Designing a minibinder against a DUF1320 protein

The starting design was a 72-residue helical minibinder that laid its first two helices against a DUF1320 domain-containing protein from Desulfurobacteriaceae.

Target sequence: MTEFISIEDFEDSPVSVDEKAIERGNLYAERVLSKLGIPSSQFSQLKDNPHLKELARTYALYVTVIDYYTGDGNESEYNEKVKAYKELLKNIESSITLESLGITTGGTSVGFASFPIRRG

Starting design: QEDDEELEDIILERLLDIEDDDEEEKLLKKIRKYIYMRKYEKAMKKGGKGGYKAKKKIKKLMKKILKIIKKL

In silico complex, binder last:
């Protein structure tokens, strides 16, 4: 498992995140990379990428907030907080592309064996 | 128990992909019920009594959630 984040990434966090949530965040970042077609052998090269670190960190917070439900609190407030993290995660994930990760497709086949066509 | 955590992540990732507000609210309601029951079962076990009935309900609720996600 690639460690995009660790407990040090949460030292200033107002939300108390445990090691299990951190693990789930790192696994989620790996699943996002897998969806982009990136082989797991390349994950360690992306370990310090700020977009992936923020994704993993935000997912760890997302699962932590969901787990905070006690049954005693305001369900509307809980739902709004969960939806806020969902929206944040979707925004961060939308910024994660092969281009933004610095992975060029020009020399490496990602799809069909096709040549780039430049028409100016 | 490890399987339960993996199933939780499947559900929580699916929640991220739901665009329909009504379906989101319905799933979130089931997730809240699941979290509540899981914590209740833990509290009953720590107190040295019960939890078997809650554990059965938790398993049934997880299966229902997974069925909803898998079908649609």
């Amino acid at each position: 498992m690639t460690e995009f984040i660790s407990i040090e990434d949460f030292e200033d966090s107002p939300v108390s995140v445990d090691e299990k949530a951190i693990e789930r965040g790192n696994l989620y970042a790996e699943r996002v990379l897998s969806k982009l077609g990136i082989p797991s052998s390349q994950f360690s090269q992306l370990k310090d990428n700020p977009h992936l670190k923020e994704l993993a960190r935000t997912y760890a917070l997302y699962v932590t907030v969901i787990d905070y439900y006690t049954g005693d609190g305001n369900e509307s407030e809980y739902n709004e907080k969960v939806k806020a993290y969902k929206e944040l995660l979707k925004n961060i994930e939308s910024s994660i592309t092969l281009e933004s990760l610095g992975i060029t497709t020009g020399g490496t086949s990602v799809g069909f064996a096709s040549f780039p066509i430049r028409r100016g | 128990q490890e399987d339960d955590e993996e199933l939780e992540d499947i559900i929580l990732e699916r929640l991220l992909d739901i665009e329909d507000d009504d379906e989101e609210e319905k799933l979130l309601k089931k997730i809240r019920k699941y979290i509540y029951m899981r914590k209740y079962e833990k509290a009953m076990k720590k107190g040295g009594k019960g939890g078997y009935k809650a554990k059965k309900k938790i398993k049934k609720l997880m299966k229902k959630i997974l069925k909803i996600i898998k079908k649609l």

Binder helix 1 paired acidic side chains with the target's Lys20, Arg24 and Arg31 and set two leucines against a tyrosine-rich surface. Helix 2 ran from the target's Lys83 and Lys86 toward its Asp67 and Tyr69. All structures and effects on binding were computed, not measured, and reflect a structure prediction model's judgment of the interface.

Each candidate was built from the best design so far, called the reference, and compared with it. Edited residues always belong to the binder, and their contact partners to the target.

1. The edits were Glu8 to Gln, Leu16 to Tyr, Ile18 to Val and Glu24 to Arg. Glu8 had paired with target Arg24, Leu16 had nestled among tyrosines, Ile18 had made a backbone hydrogen bond with Lys86, and Glu24 had bridged Lys83 and Lys86. The result was a large predicted loss. No reliable pose emerged, though an arginine facing those lysines would plausibly be repelled.

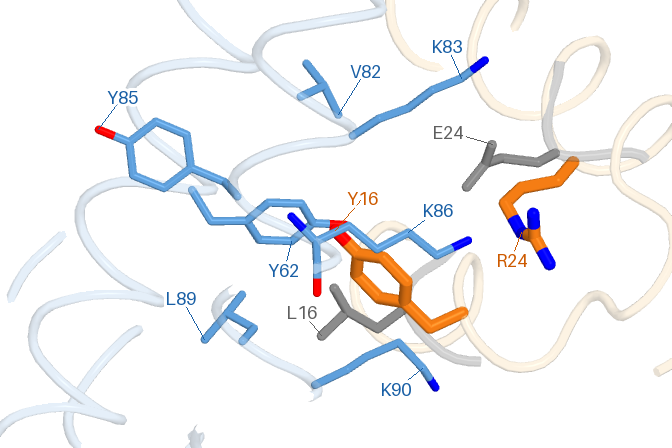
Leu16 to Tyr and Glu24 to Arg are overlaid on the reference pose, with old side chains gray, new ones orange, and target residues including Tyr62 and Lys86 blue. The close-ups each come from a single predicted structure, whose polar contacts are dashed; only those that persist from model to model count as bonds in the text.

2. This candidate combined Glu8 to Ala, Asp9 to Asn, Glu24 to Asp and Arg38 to Tyr. All four originals had formed salt bridges: Glu8 and Asp9 with target Arg24, Glu24 with Lys83 and Lys86, and Arg38 with Asp67. A large loss was predicted. The binder's placement became uncertain, perhaps because several charge pairs were removed at once.

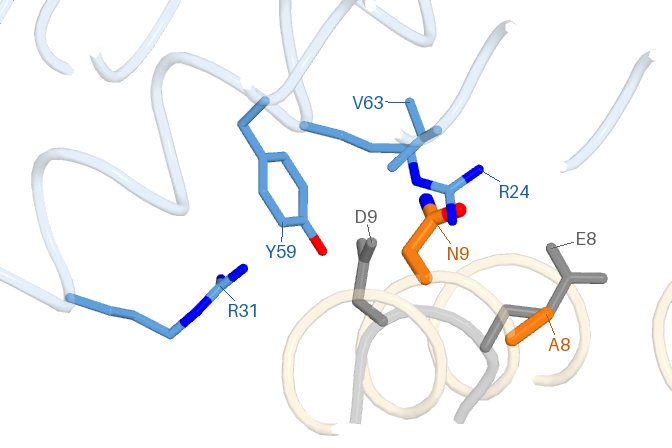
Asp9 to Asn and Glu8 to Ala are overlaid on the reference pose near target Arg24 and Tyr59.

3. Next came Asp9 to Ile, Leu12 to Val, Glu13 to Tyr and Ile35 to Lys. The acids had paired with target Arg24 and Arg31, Leu12 had rested on Tyr62, Val63 and Ile66, and Ile35 on Asp67 and Tyr69. They brought a large predicted loss, with no dependable pose. Valine may have been too short to replace leucine, compounding the missing charges.

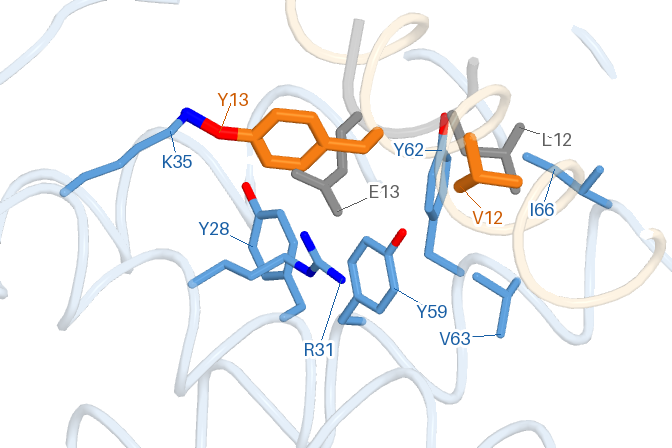
Leu12 to Val and Glu13 to Tyr appear with target Tyr28, Tyr59 and Tyr62.

4. Leu15 to Lys accompanied Arg32 to Gln. Leu15 had made a backbone hydrogen bond with target Lys86, while Arg32 had lain against Tyr69 and Tyr78, paired with Glu75 and hydrogen-bonded to Asn79. The prediction was a large loss, and the pose was unsettled. Glutamine's inability to form the salt bridge was a possible cause.

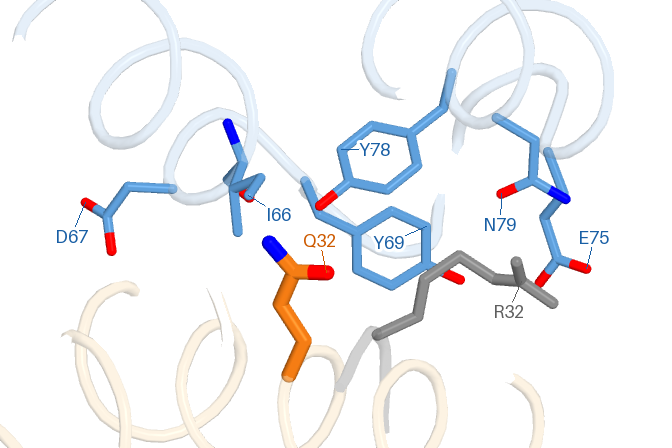
Arg32 to Gln is overlaid on the reference pose near target Glu75 and Asn79.

5. The edits were Leu12 to His, Glu13 to Ala, Ile18 to Val and Arg32 to Phe. The originals had contacted, respectively, the target's Val63 patch, Arg31, Lys86 and Glu75. A large predicted loss followed, leaving no trustworthy contacts. A polar ring on a hydrophobic patch and a nonpolar ring beside an acid both seemed poor matches.

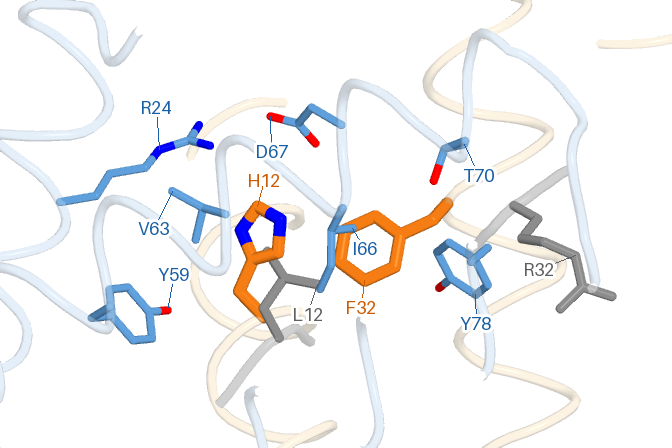
Leu12 to His and Arg32 to Phe appear with target Val63, Ile66 and Tyr78.

6. This candidate carried Glu5 to Met, Leu12 to Met, Leu28 to Ile and Lys39 to Leu. Glu5 had paired with target Lys20, Leu12 had covered the Val63 patch, Leu28 had touched Asn79 and Val82, and Lys39 had hydrogen-bonded to the backbone of Asp67 and Tyr69. It gave a large predicted loss and could not be placed reliably. Altered hydrophobic shapes may have mattered, as may leucine's lack of a side-chain hydrogen-bond donor at position 39.

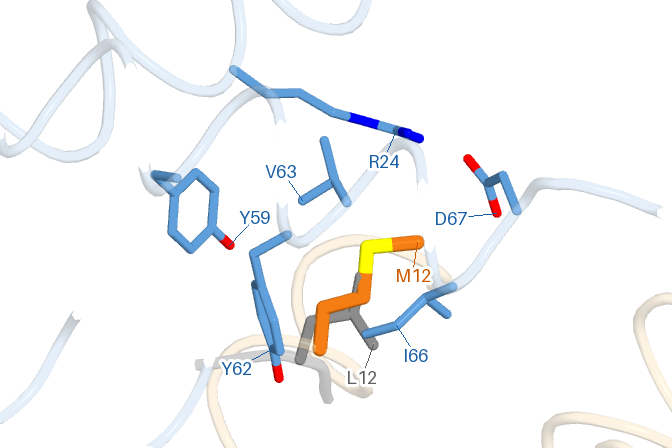
Leu12 to Met is shown with target Tyr62, Val63 and Ile66.

7. Helix 2 received Glu25 to Gln, Tyr36 to Ile, Arg38 to Pro and Lys39 to Trp. Glu25 had engaged target Asn79 and Lys83, and the others the stretch from Asp67 to Gly71. The outcome was a large predicted loss without a clear pose. Proline lacks the backbone hydrogen that helices rely on, making it one suspect.

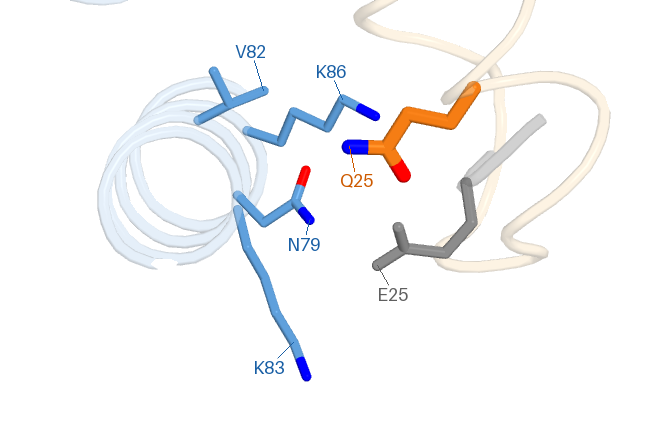
Glu25 to Gln is shown with target Asn79 and Lys83.

8. Glu24 to Asp was paired with Arg32 to Tyr. Glu24 had reached target Lys83 and Lys86, and Arg32 had reached Glu75. A large loss was predicted, with the binding geometry left uncertain. Aspartate keeps the charge but shortens the reach, while tyrosine gives up the charge, and either could have contributed.

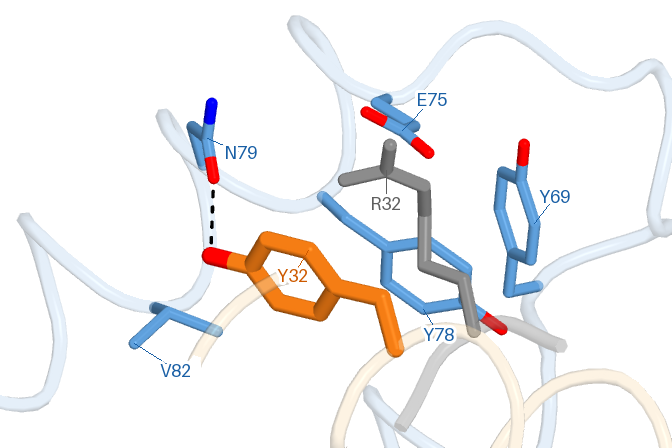
Arg32 to Tyr appears with target Tyr69, Glu75 and Tyr78.

9. The edits were Lys29 to Ser and Lys39 to His. Lys29 had made no lasting target contact, whereas Lys39 had hydrogen-bonded to the backbone of Asp67 and Tyr69. This was a predicted gain, and both edits entered the reference. His39 kept those bonds, while binder Leu16 lost a backbone hydrogen bond with target Lys90. The contacts did not explain the gain, and neither edit was tested alone.

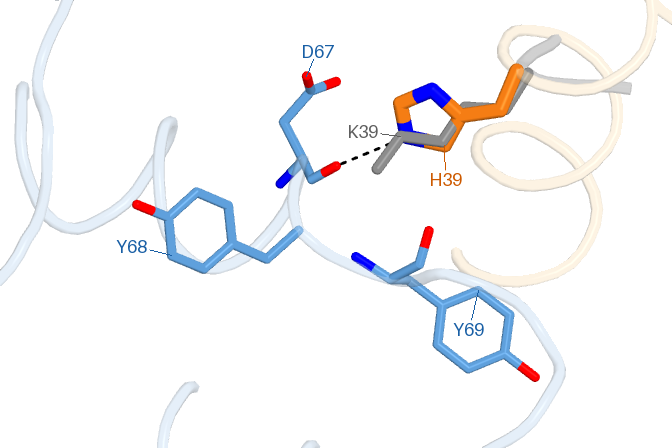
Lys39 to His is shown with target Asp67, Tyr68 and Tyr69.

10. Next came Leu12 to Ile, Glu24 to Ala, Arg32 to Gln and His39 to Tyr. The originals had met the target's Val63 patch, Lys83 and Lys86, Glu75, and the backbone around Asp67, respectively. The candidate showed a large predicted loss and no reliable pose. Removing salt bridges at two points along helix 2 may have loosened it.

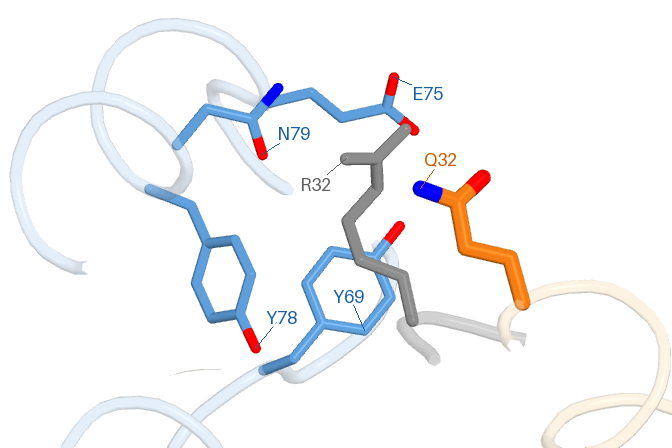
Arg32 to Gln is overlaid on the reference pose near target Tyr69 and Glu75.

11. This candidate combined Leu12 to Ser, Leu28 to Thr, Arg32 to Lys and Tyr36 to Ile. Leu12 had covered the target's Val63 patch, Leu28 had touched Asn79, Arg32 had paired with Glu75, and Tyr36 had lain along Tyr69 to Gly71. A large predicted loss resulted. The pose was uncertain, but exchanging two leucines for small polar residues probably sacrificed packing.

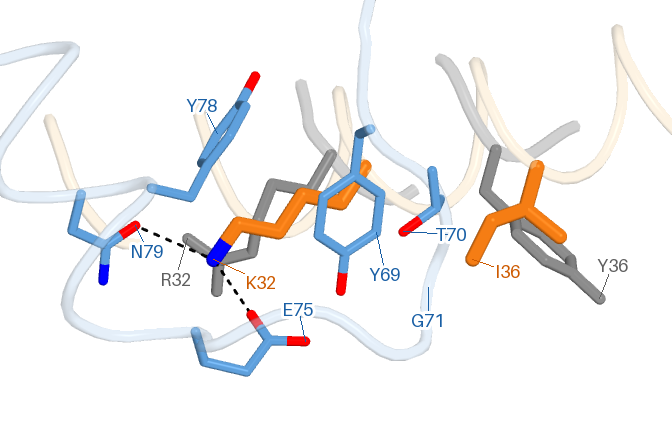
Arg32 to Lys and Tyr36 to Ile appear with target Tyr69, Thr70 and Glu75.

12. Glu25 to Asp accompanied Arg32 to Phe. Both originals had hydrogen-bonded to target Asn79, with Glu25 also pairing with Lys83 and Arg32 with Glu75. The pair produced a large predicted loss. Asp25 kept its salt bridge and Phe32 touched Asn74, Glu75 and Tyr78, but neither bonded to Asn79, and binder Glu8 now sat near the like-charged target Asp67. Ring packing apparently could not replace the polar network.

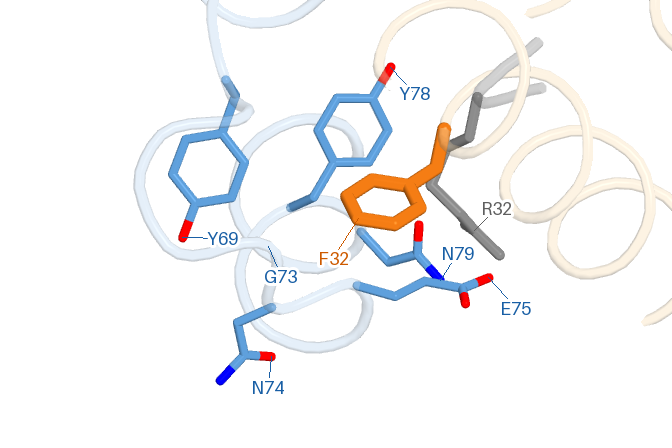
Arg32 to Phe is shown with target Asn74, Glu75 and Tyr78.

13. The edits were Asp9 to Asn, Ile18 to Phe, Arg38 to Glu and His39 to Tyr. Asp9 had engaged target Arg24 and Tyr59, Ile18 had bonded to Lys86, and the other two had contacted Asp67. The prediction was a large loss, with no dependable placement. Reversing the charge at position 38 plausibly turned attraction to Asp67 into repulsion.

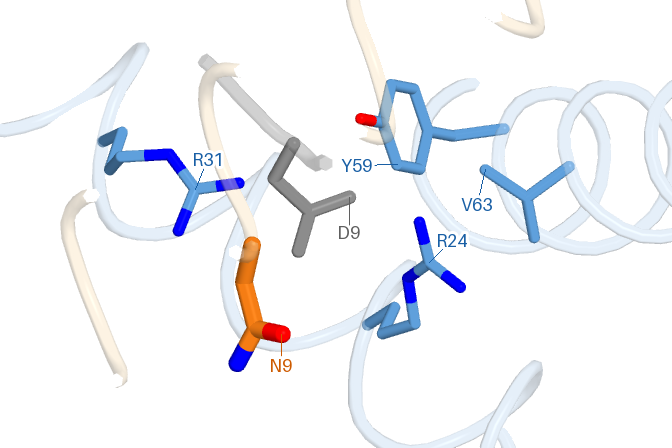
Asp9 to Asn is overlaid on the reference pose near target Arg24 and Tyr59.

14. This candidate carried Asp9 to Glu, Glu13 to Ala, Ile18 to Val and Arg32 to Phe. The charged originals had paired with target Arg24, Arg31 and Glu75, and Ile18 had bonded to Lys86. A large predicted loss followed. Val18 kept the backbone bond, but Glu9 shifted to target Leu27, Ala13 contacted Tyr28 and Tyr59, and Phe32 lay against Tyr69, Glu75 and Tyr78. The vanished salt bridges were the likely cost, even where the charge was conserved.

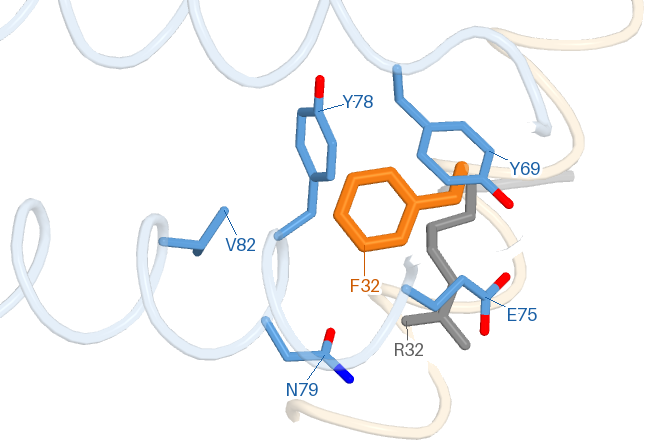
Arg32 to Phe appears with target Tyr69, Glu75 and Tyr78.

15. Next came Glu5 to Val, Glu13 to Gln, Arg32 to Lys and Arg38 to Lys. The originals had formed salt bridges with target Lys20, Arg31, Glu75 and Asp67, respectively. A gain was predicted, and all four were carried forward. Val5 rested against target Lys20 and Arg24, Gln13 hydrogen-bonded to Arg31 and Tyr59, and both lysines preserved their bridges, although binder Glu24 and Glu25 lost theirs to Lys83. The set may have worked because each replacement still engaged the old partner. Lys32 had also appeared in candidate 11, suggesting that its companions drove that loss.

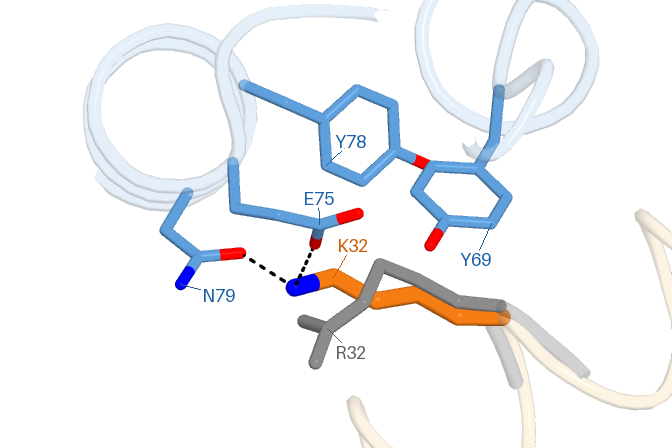
Arg32 to Lys is shown with target Tyr69, Glu75, Tyr78 and Asn79.

16. The edits were Val5 to Asp, Glu25 to Asn, Leu28 to Met and Met62 to Leu. Val5 had touched target Lys20 and Arg24, and Leu28 had touched Val82, while neither Glu25 nor Met62, in helix 3, had a persistent partner. The result was a large predicted loss. With no reliable pose, the cause remained unexplained.

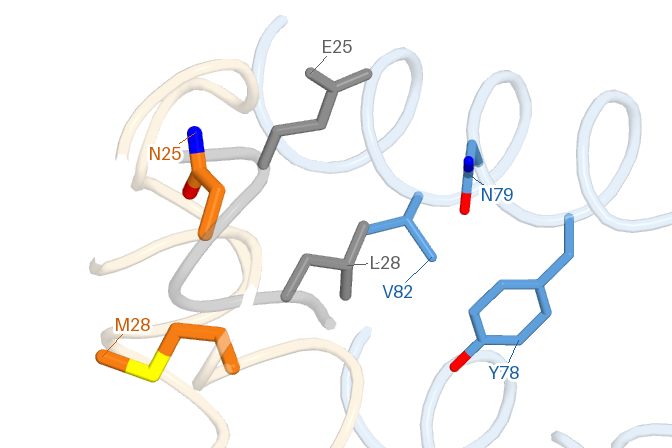
Leu28 to Met and Glu25 to Asn are overlaid on the reference pose near target Tyr78, Asn79 and Val82.

17. This candidate combined Leu16 to Met, Glu24 to Phe, Leu28 to Met and Lys45 to Pro. Leu16 had sat among target Tyr28, Tyr59, Tyr62, Lys86 and Leu89, Glu24 had paired with Lys86, Leu28 had touched Val82, and the loop residue Lys45 had no regular contact. It brought a predicted gain and became the reference. Met16 kept all those neighbors but Lys86, Phe24 covered Val82, Lys83 and Lys86, Met28 reached Tyr78 as well as Val82, and binder Glu25 regained its bond to Asn79. Lysines have long nonpolar stems, so broader packing may have outweighed the lost salt bridge, though no single edit could be credited.

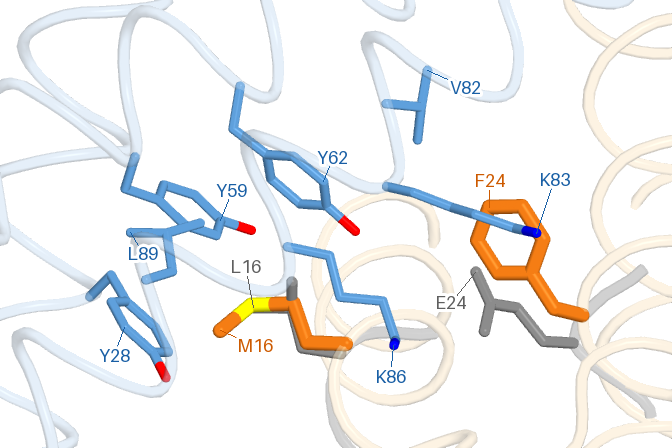
Leu16 to Met and Glu24 to Phe appear with target Tyr62, Val82, Lys83 and Lys86.

18. Glu25 to Asp was paired with Lys32 to Phe. Both originals had hydrogen-bonded to target Asn79 and had formed salt bridges with Lys83 and Glu75, respectively. A large loss was predicted, and the reference stood. The pose was unresolved, but disruption of that polar network seemed likely, as in candidate 12.

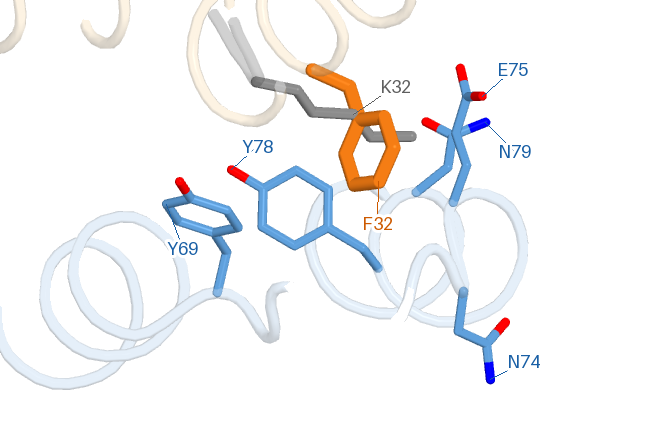
Lys32 to Phe is shown with target Tyr69, Glu75 and Tyr78.

The best design was candidate 17, a large predicted gain over the start, with a confidently modelled interface. It accumulated the edits of candidates 9, 15 and 17.

Final design: QEDDVELEDIILQRLMDIEDDDEFEKLMSKIKKYIYMKHYEKAMPKGGKGGYKAKKKIKKLMKKILKIIKKL

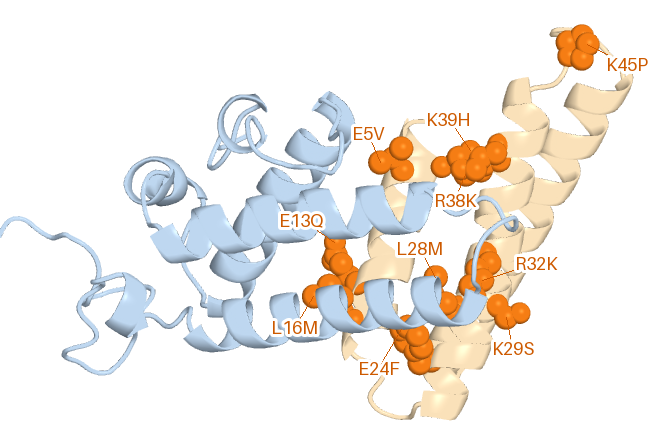
The final complex shows the target in pale blue and the binder in pale orange, with side chains changed from the start as orange spheres.

On binder helix 1, the predictions favored acids at positions 8 and 9 facing target Arg24, leucine at 12 on Tyr62, Val63 and Ile66, a polar residue at 13 able to bond with Arg31, and methionine or leucine at 16 among the target's tyrosines. Valine was accommodated at 5.

On helix 2, they favored phenylalanine at 24 and methionine at 28 around target Val82, glutamate at 25 for Asn79 and Lys83, and isoleucine at 35 against Tyr69. Long, positively charged side chains suited positions 32 and 38, opposite target Glu75 and Asp67, and histidine at 39 supplied a hydrogen bond to the target backbone.

The predictions disfavored every candidate that replaced binder Asp9, Leu12, Ile18 or Glu25, or removed the positive charge at 32 or 38, and aromatic rings at 32 repeatedly accompanied losses. Because edits always came in groups, these preferences remained inferences from combinations. Overall, the predictions favored extending hydrophobic packing while keeping the charge pairs with target Arg24, Asp67 and Glu75.